Mutating a minibinder against 7,8-dihydroneopterin aldolase

Our target is 7,8-dihydroneopterin aldolase from Synechococcales: MSAEARAADVYSDQILVRGLRLWAHVGVLEQERQLGQWFELDLTLAADLSRAAREDDLAASLDYSLLITALQQLARATVCLTLEQFSERILERAEQLYGAVPIQLELRKCSPPVPGFGGQVAVRRQRRWPAAAESASGAAGFPHG

We start from this 69-residue minibinder: MKADFEDLSFLHHSEFQKMSPRLQKEFIAFVKRNGLELDPEKVKGKVEKDGSIVIKDLETGEIYIFKPQ

This is the structural model for those sequences.
């Protein structure tokens, strides 16, 4: 309810998890669901980190190690057809851990079983992410230093 | 105990995709028949010169061999 009072003031610090390897049984091909394969995840959580920074208190921040462990376990138990569904379960698990936090992610199938294709296939998802212009930077907001 | 076993991630792309569709189905059946999970925390594997795929169960130490014939 108060969220719309000052949408521009919802700017938050970010926690980035990059390059998280996930083993899962996801794909439209039977071998993908039976044999499993590697996925890679980049995930960004927006949160106000100022209190944790001032108080040196892990409990006042988002524990990324809890997320990493939970997602690794989730992935190993996941069997589904689509990258979109897998990404949805990842979002749901993050919400179970942290509540209604703004999230962006890019989930990549590292070695898609497409003959002659040596690249990756990915989806990008976001939930409650603050509206910047629907710019190309819907990818994880690049940190600037 | 000759060559070291490795992660089976190599089976996701070039090695598995080189198999004929028939061999791919046979490999999947072999995996299911033996109750194997190709999770890198549970198994390691290697590909022999003759194309055989050798899978080691890390919990039991058992060896499973898939022949391309």
């Amino acid at each position: 309810m108060s969220a719309e009072a000052r949408a521009a003031d919802v700017y938050s610090d970010q926690i980035l998890v990059r390059g998280l390897r996930l083993w899962a049984h996801v794909g439209v091909l039977e071998q993908e669901r039976q044999l499993g394969q590697w996925f890679e995840l980049d995930l960004t959580l927006a949160a106000d980190l100022s209190r944790a920074a001032r108080e040196d208190d892990l409990a006042a921040s988002l524990d990324y190690s809890l997320l990493i462990t939970a997602l690794q376990q989730l992935a190993r138990a996941t069997v589904c057809l689509t990258l979109e569904q897998f990404s949805e379960r990842i979002l749901e698990r993050a919400e179970q851990l942290y509540g209604a936090v703004p999230i962006q992610l890019e989930l990549r199938k590292c070695s898609p079983p497409v003959p002659g294709f040596g690249g990756q296939v990915a989806v990008r998802r976001q939930r409650r992410w603050p509206a910047a212009a629907e710019s190309a930077s819907g990818a994880a907001g690049f940190p600037h230093g | 105990m000759k060559a070291d076993f490795e992660d089976l991630s190599f089976l996701h792309h070039s090695e598995f995709q080189k198999m004929s569709p028939r061999l791919q189905k046979e490999f999947i059946a072999f995996v299911k028949r033996n109750g194997l999970e190709l999770d890198p925390e549970k198994v390691k594997g290697k590909v022999e010169k003759d194309g055989s795929i050798v899978i080691k169960d890390l919990e039991t130490g058992e060896i499973y061999i898939f022949k391309p014939q």

Every structure and every verdict on binding here comes from computation, not experiment.

Mutant 1. We begin with Phe16→Tyr in the binder's first helix, where phenylalanine rests against target Gln31 and Leu35. Per the model, binding moves neither up nor down appreciably, so the starting design remains our baseline, the best so far. Tyrosine keeps both contacts, and binder His13 gains a hydrogen bond to target Ser111. The shared aromatic ring probably does the work.

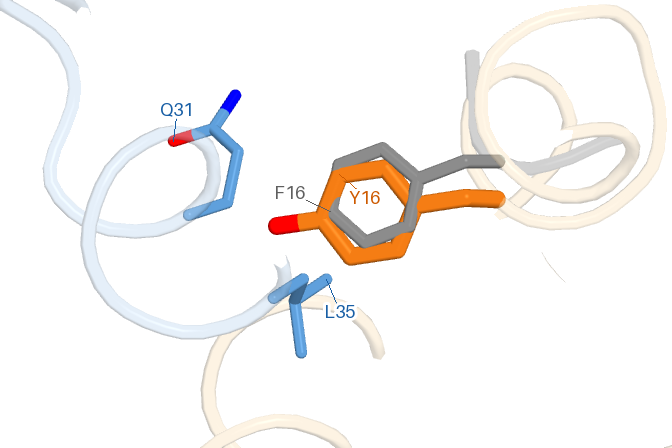
Phe16→Tyr, with the old side chain gray, the new one orange, and target Gln31 and Leu35 blue. Each close-up shows one of several predicted models, with close polar atoms joined by dashes; only those that persist from model to model count as bonds in the text.

Mutant 2. Next is Gln17→Arg + Lys32→Leu + Asp39→Ile + Pro40→Phe. On the target, the glutamine touches Pro113, the lysine Gln34, and the proline Trp23 and Trp38; the aspartate meets Trp23 and forms a salt bridge with Arg76. The combination is a large predicted loss for binding. The binder cannot be placed reliably, so we cannot single out a cause.

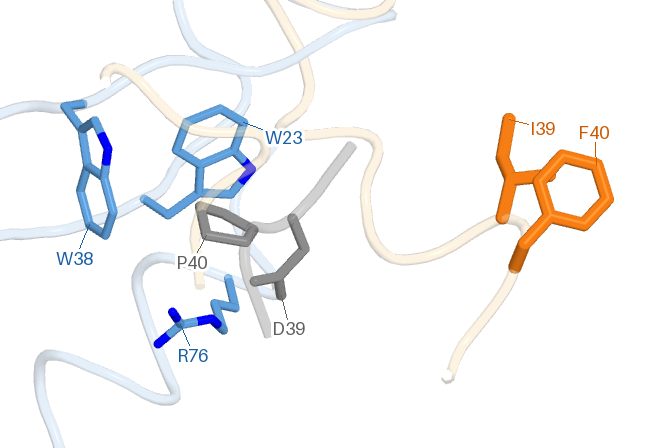
Asp39→Ile + Pro40→Phe, overlaid on the earlier pose, with target Trp23, Trp38 and Arg76.

Mutant 3. His12→Tyr + Pro40→Val changes two loop residues. The histidine touches target Gln37 and hydrogen-bonds to the Gly36 backbone, while the proline lies against target Trp23 and Trp38. Relative to the baseline, the pair weakens the predicted association. No dependable pose emerges. A bulkier ring or a looser loop could each be responsible.

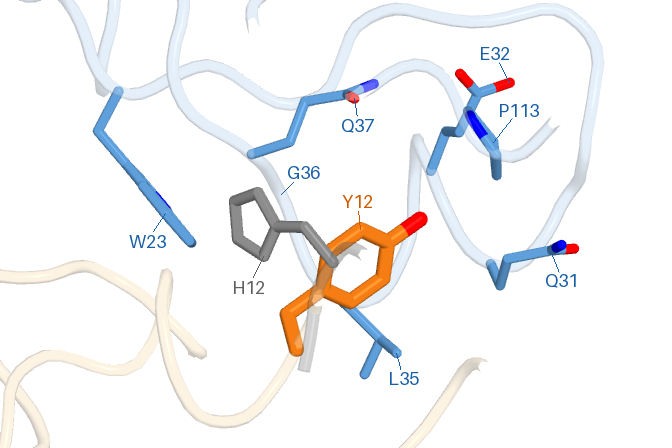
His12→Tyr, with target residues including Gly36 and Gln37.

Mutant 4. Now take Phe27→Tyr + Val31→Ile + Leu38→Phe + Glu41→Arg. The first three positions contact target Leu35, and the glutamate pairs with target Arg76. This variant is predicted to perform worse than the baseline, and its placement is uncertain. Crowding around the target's leucine and repulsion between arginines are both plausible, but neither is isolated.

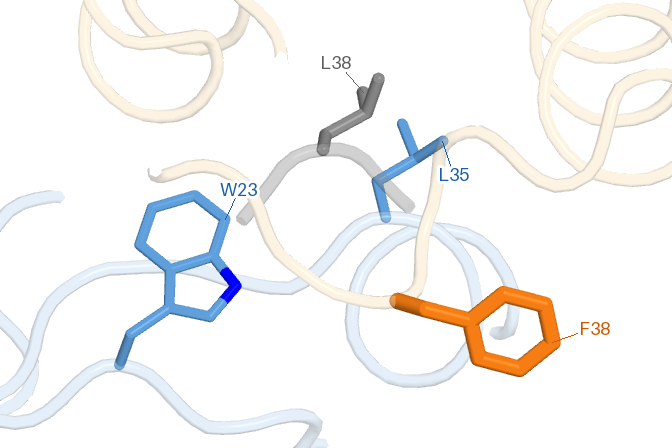
Leu38→Phe, overlaid on the earlier pose, with target Trp23 and Leu35.

Mutant 5. Leu38→Met replaces a loop leucine that leans on target Leu35. According to the structural model, it increases binding, and it becomes our baseline. Methionine keeps that contact, and its backbone now hydrogen-bonds to target Trp23 and His25. Binder Leu8, His12 and His13 also gain interactions, while Val31 eases away from target Leu35. A flexible, unbranched side chain may let the backbone settle within bonding distance.

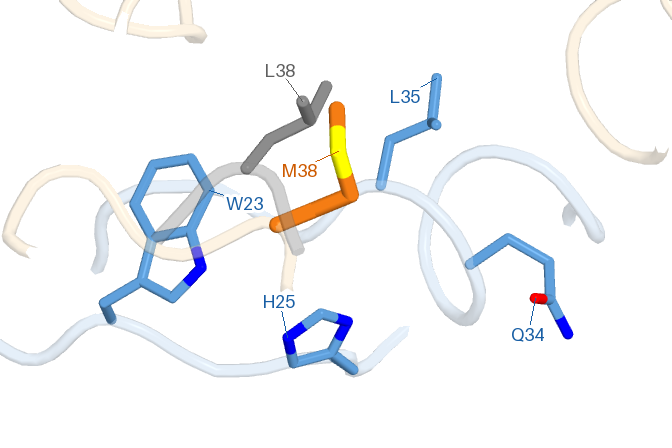
Leu38→Met, with target Trp23, His25, Gln34 and Leu35.

Mutant 6. Val31→Ile enlarges a residue in the second helix that now only grazes target Leu35. Modelled binding stays about level, and we keep the baseline. Isoleucine also just brushes that leucine, and binder Glu41 loses its packing against target Arg76. The extra carbon apparently finds little to do.

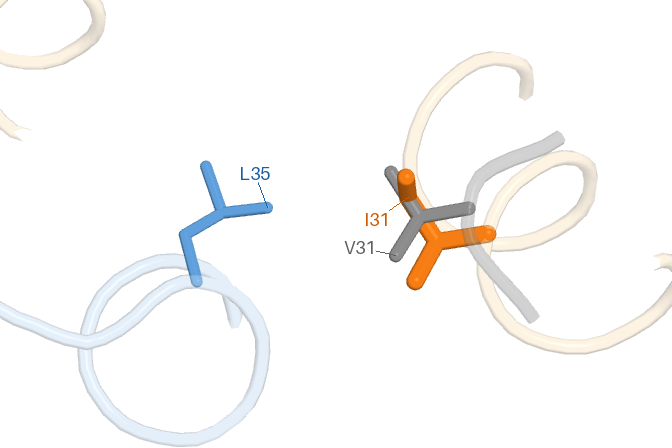
Val31→Ile, with target Leu35.

Mutant 7. Consider Gln17→Asn + Asp39→Leu. The glutamine skims target Pro113 and Val114, and the loop aspartate holds its salt bridge with target Arg76. The pair is a predicted gain for binding, and both mutations go forward. Asparagine lightly touches target Gln31, while leucine lies against Arg76 without any charge pairing. Arginine's hydrocarbon stem may suit a nonpolar neighbour, though we cannot divide the credit.

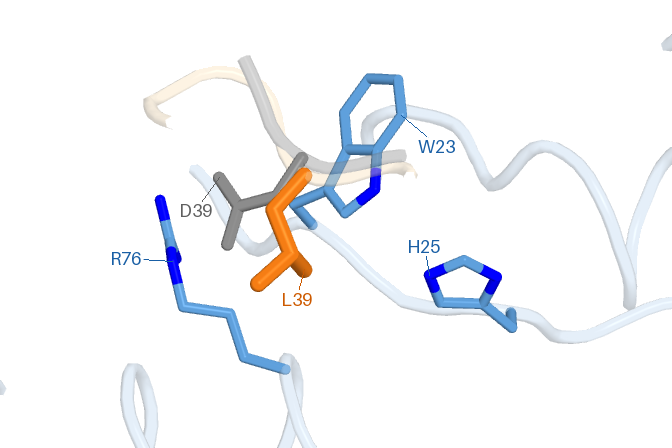
Asp39→Leu, with target Trp23, His25 and Arg76.

Mutant 8. Lys32→Leu + Glu41→Tyr replaces a helix lysine touching target Gln34 and the loop glutamate paired with target Arg76. In the prediction, this greatly weakens the association relative to the baseline. There is no trustworthy pose to inspect. Removing that arginine's remaining acidic partner may be costly, but so may losing the lysine.

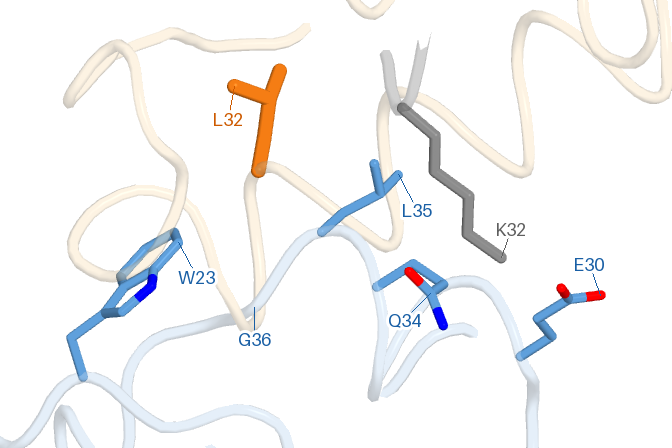
Lys32→Leu, overlaid on the earlier pose, with target residues including Glu30 and Gln34.

Mutant 9. Here we have His12→Tyr + His13→Ser + Met38→Leu + Leu39→Asp, all in loops. The histidines hydrogen-bond to the target backbone at Gly36 and Ser111, respectively. The methionine engages target Trp23, His25 and Leu35, and the leucine meets target Arg76. The variant's computed performance is far worse than the baseline's, and its pose is unresolved. Undoing two adopted mutations probably contributes, though the histidines may matter too.

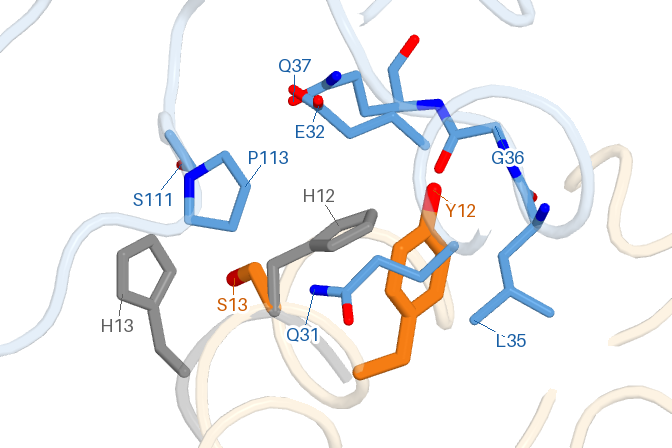
His12→Tyr + His13→Ser, overlaid on the earlier pose, with target residues including Gly36 and Ser111.

Mutant 10. Phe27→His changes a ring in the second helix that sits against target Leu35. According to the model, it sharply decreases binding. Histidine scarcely reaches the leucine. With only one mutation involved, we can reasonably infer that a smaller, more polar ring covers this hydrophobic spot poorly.

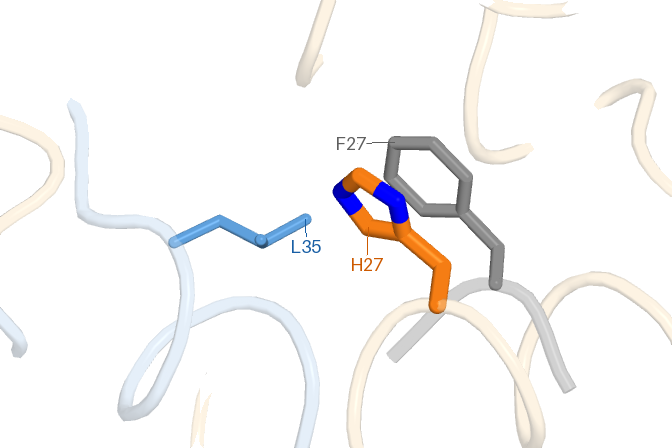
Phe27→His, with target Leu35.

Mutant 11. His12→Phe replaces the loop histidine that touches target Gln31 and bonds to the Gly36 backbone. Predicted binding moves steeply downward from the baseline. Phenylalanine instead meets target Trp23 and Leu35, and the binder shifts. Its Ile28 trades target Glu30 and Gln31 for Leu35, its His13 trades target Ser111 for Pro113, and its Asp7 pairs with target Arg21. The nonpolar ring may pull the loop toward greasier partners at the expense of the overall fit.

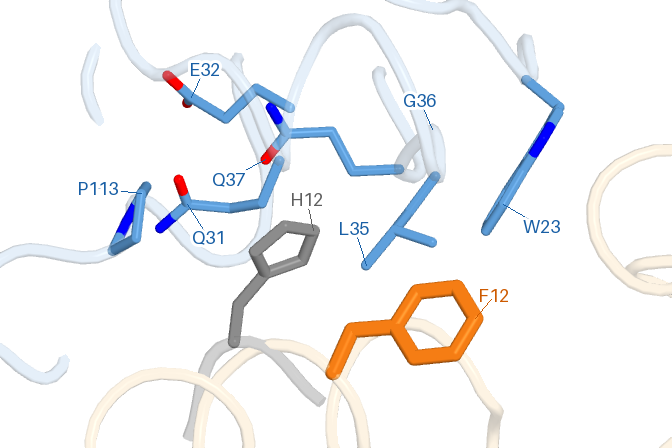
His12→Phe, with target residues including Trp23, Gln31, Leu35 and Gly36.

Mutant 12. We turn to Leu8→Asp + Ser9→Glu + Gln24→Met + Lys32→Phe. The serine contacts target Trp23, which the leucine only brushes; the glutamine grazes target Gln31, and the lysine meets target Gln34. The set is a large loss for computed binding. In a shifted pose, Glu9 forms a salt bridge with target Arg21 and Met24 touches target Gln31, but Asp8 and Phe32 find no lasting partner. Binder His12 loses its bond to target Gly36, and Phe16 leaves target Gln31. The new contacts seemingly cannot pay for the rearrangement.

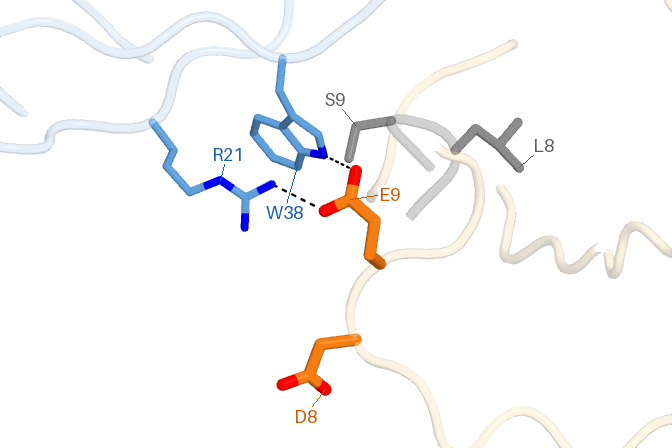
Ser9→Glu + Leu8→Asp, with the old binder overlaid on the new pose beside target Arg21 and Trp38.

Mutant 13. Now comes Leu8→Met + Ser9→Thr + Asn17→Gln + Ile28→Val. The leucine grazes target Trp23 and the serine rests on it. The asparagine skims target Gln31, and the isoleucine, in the second helix, contacts target Glu30, Gln31 and Gln34. Together these mutations greatly strengthen the predicted association, giving us a new baseline. Val28 keeps those three partners and adds target Leu35, Thr9 stays on target Trp23, and Met8 and Gln17 make no consistent contact. Binder Leu11 now reaches target Gln31, Glu32 and Gln37, although His12 loses its bond to target Gly36 and His13 its packing on target Ser111. The smaller valine may permit closer seating, but the gain belongs to the whole set.

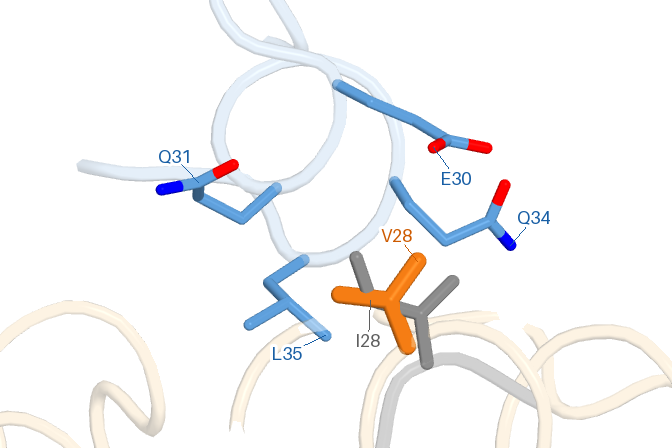
Ile28→Val, with target Glu30, Gln31, Gln34 and Leu35.

Mutant 14. Leu11→Met + Phe16→Tyr + Phe27→Ala + Met38→Gln alters residues that all touch target Leu35, including the methionine whose backbone bonds to target Trp23 and His25. This variant is expected to perform far worse than the baseline. Its binding arrangement cannot be established. Since Phe16→Tyr alone is neutral in the starting design, suspicion falls on the others, which may thin the hydrophobic cover over the target's leucine.

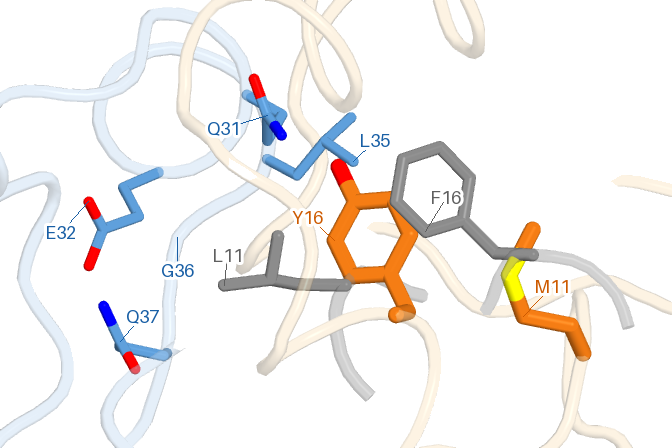
Leu11→Met + Phe16→Tyr, overlaid on the earlier pose, with target residues including Gln31 and Leu35.

Mutant 15. Leu11→Asn changes the loop leucine nestled among target Gln31, Glu32, Leu35 and Gln37. The structural model says it decreases binding substantially. Asparagine keeps only the Gln31 contact, and binder His12 stops packing against target Gln37. Being similarly branched but polar, asparagine probably cannot supply the nonpolar surface this site favors.

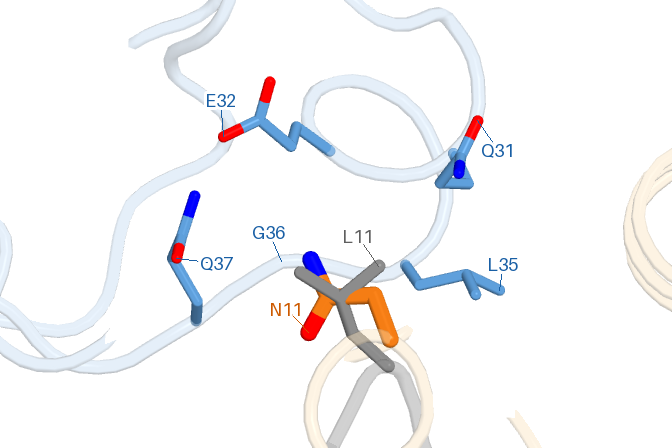
Leu11→Asn, with target Gln31, Glu32, Leu35, Gly36 and Gln37.

Mutant 16. Leu11→Met + Met38→Tyr changes that same leucine and the methionine engaging target Trp23, His25 and Leu35. Per the model, binding falls far below the baseline. Met11 has no stable contact, and Tyr38 touches target Trp23 and Leu35 without the backbone hydrogen bonds. Binder His12 also loses target Gln37, and Phe16 loses target Leu35. Shape seems to matter as well as hydrophobicity, though either mutation could be responsible.

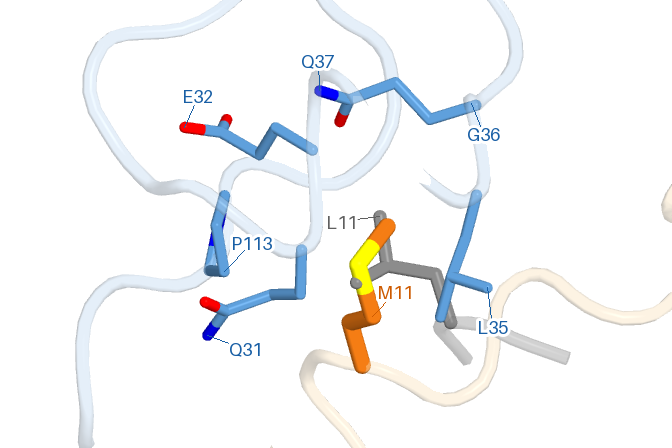
Leu11→Met, with target residues including Gln31, Glu32, Leu35 and Gln37.

The best design overall is mutant 13, predicted to bind far better than the start. It carries Leu8→Met + Ser9→Thr + Ile28→Val + Leu38→Met + Asp39→Leu, with position 17 back at glutamine.

Here is its sequence: MKADFEDMTFLHHSEFQKMSPRLQKEFVAFVKRNGLEMLPEKVKGKVEKDGSIVIKDLETGEIYIFKPQ

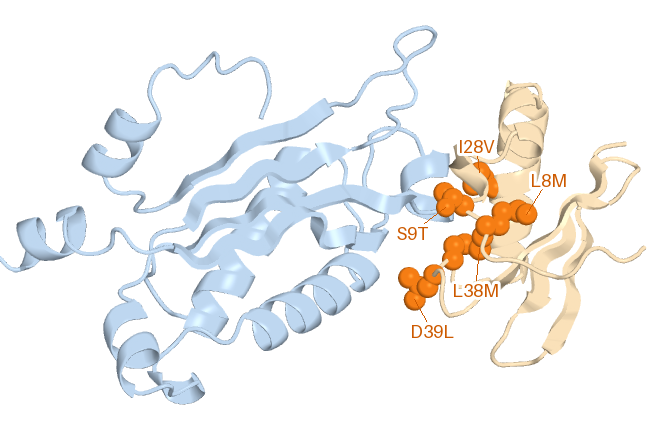
The final complex, with the target pale blue, the binder pale orange, and side chains that differ from the start as orange spheres.

So what does this target want? The predictions favor a hydrophobic collar around its Leu35, formed in the confidently modelled final complex by binder Leu11, Phe16, Phe27, Val28, Val31 and Met38. Single mutations support leucine over asparagine at 11, phenylalanine over histidine at 27, and methionine over leucine at 38, where the backbone bonds to target Trp23 and His25. Tyrosine at 16 and isoleucine at 31 appear tolerated but offer no advantage.

Around that collar, the favored design sets Thr9 and Pro40 against target Trp23, with the proline also reaching Trp38. Binder His12 hydrogen-bonds to target Gln37, and Lys32 pairs with target Glu30. Target Arg76 gets both a nonpolar neighbour, Leu39, and an acidic partner, Glu41.

The predictions argue against polar replacements at binder positions 11 and 27 and against a larger aromatic ring at 12. Replacing binder Lys32, Pro40 or Glu41, or putting an aromatic residue at 38, also looks risky, though that evidence comes only from combined mutations.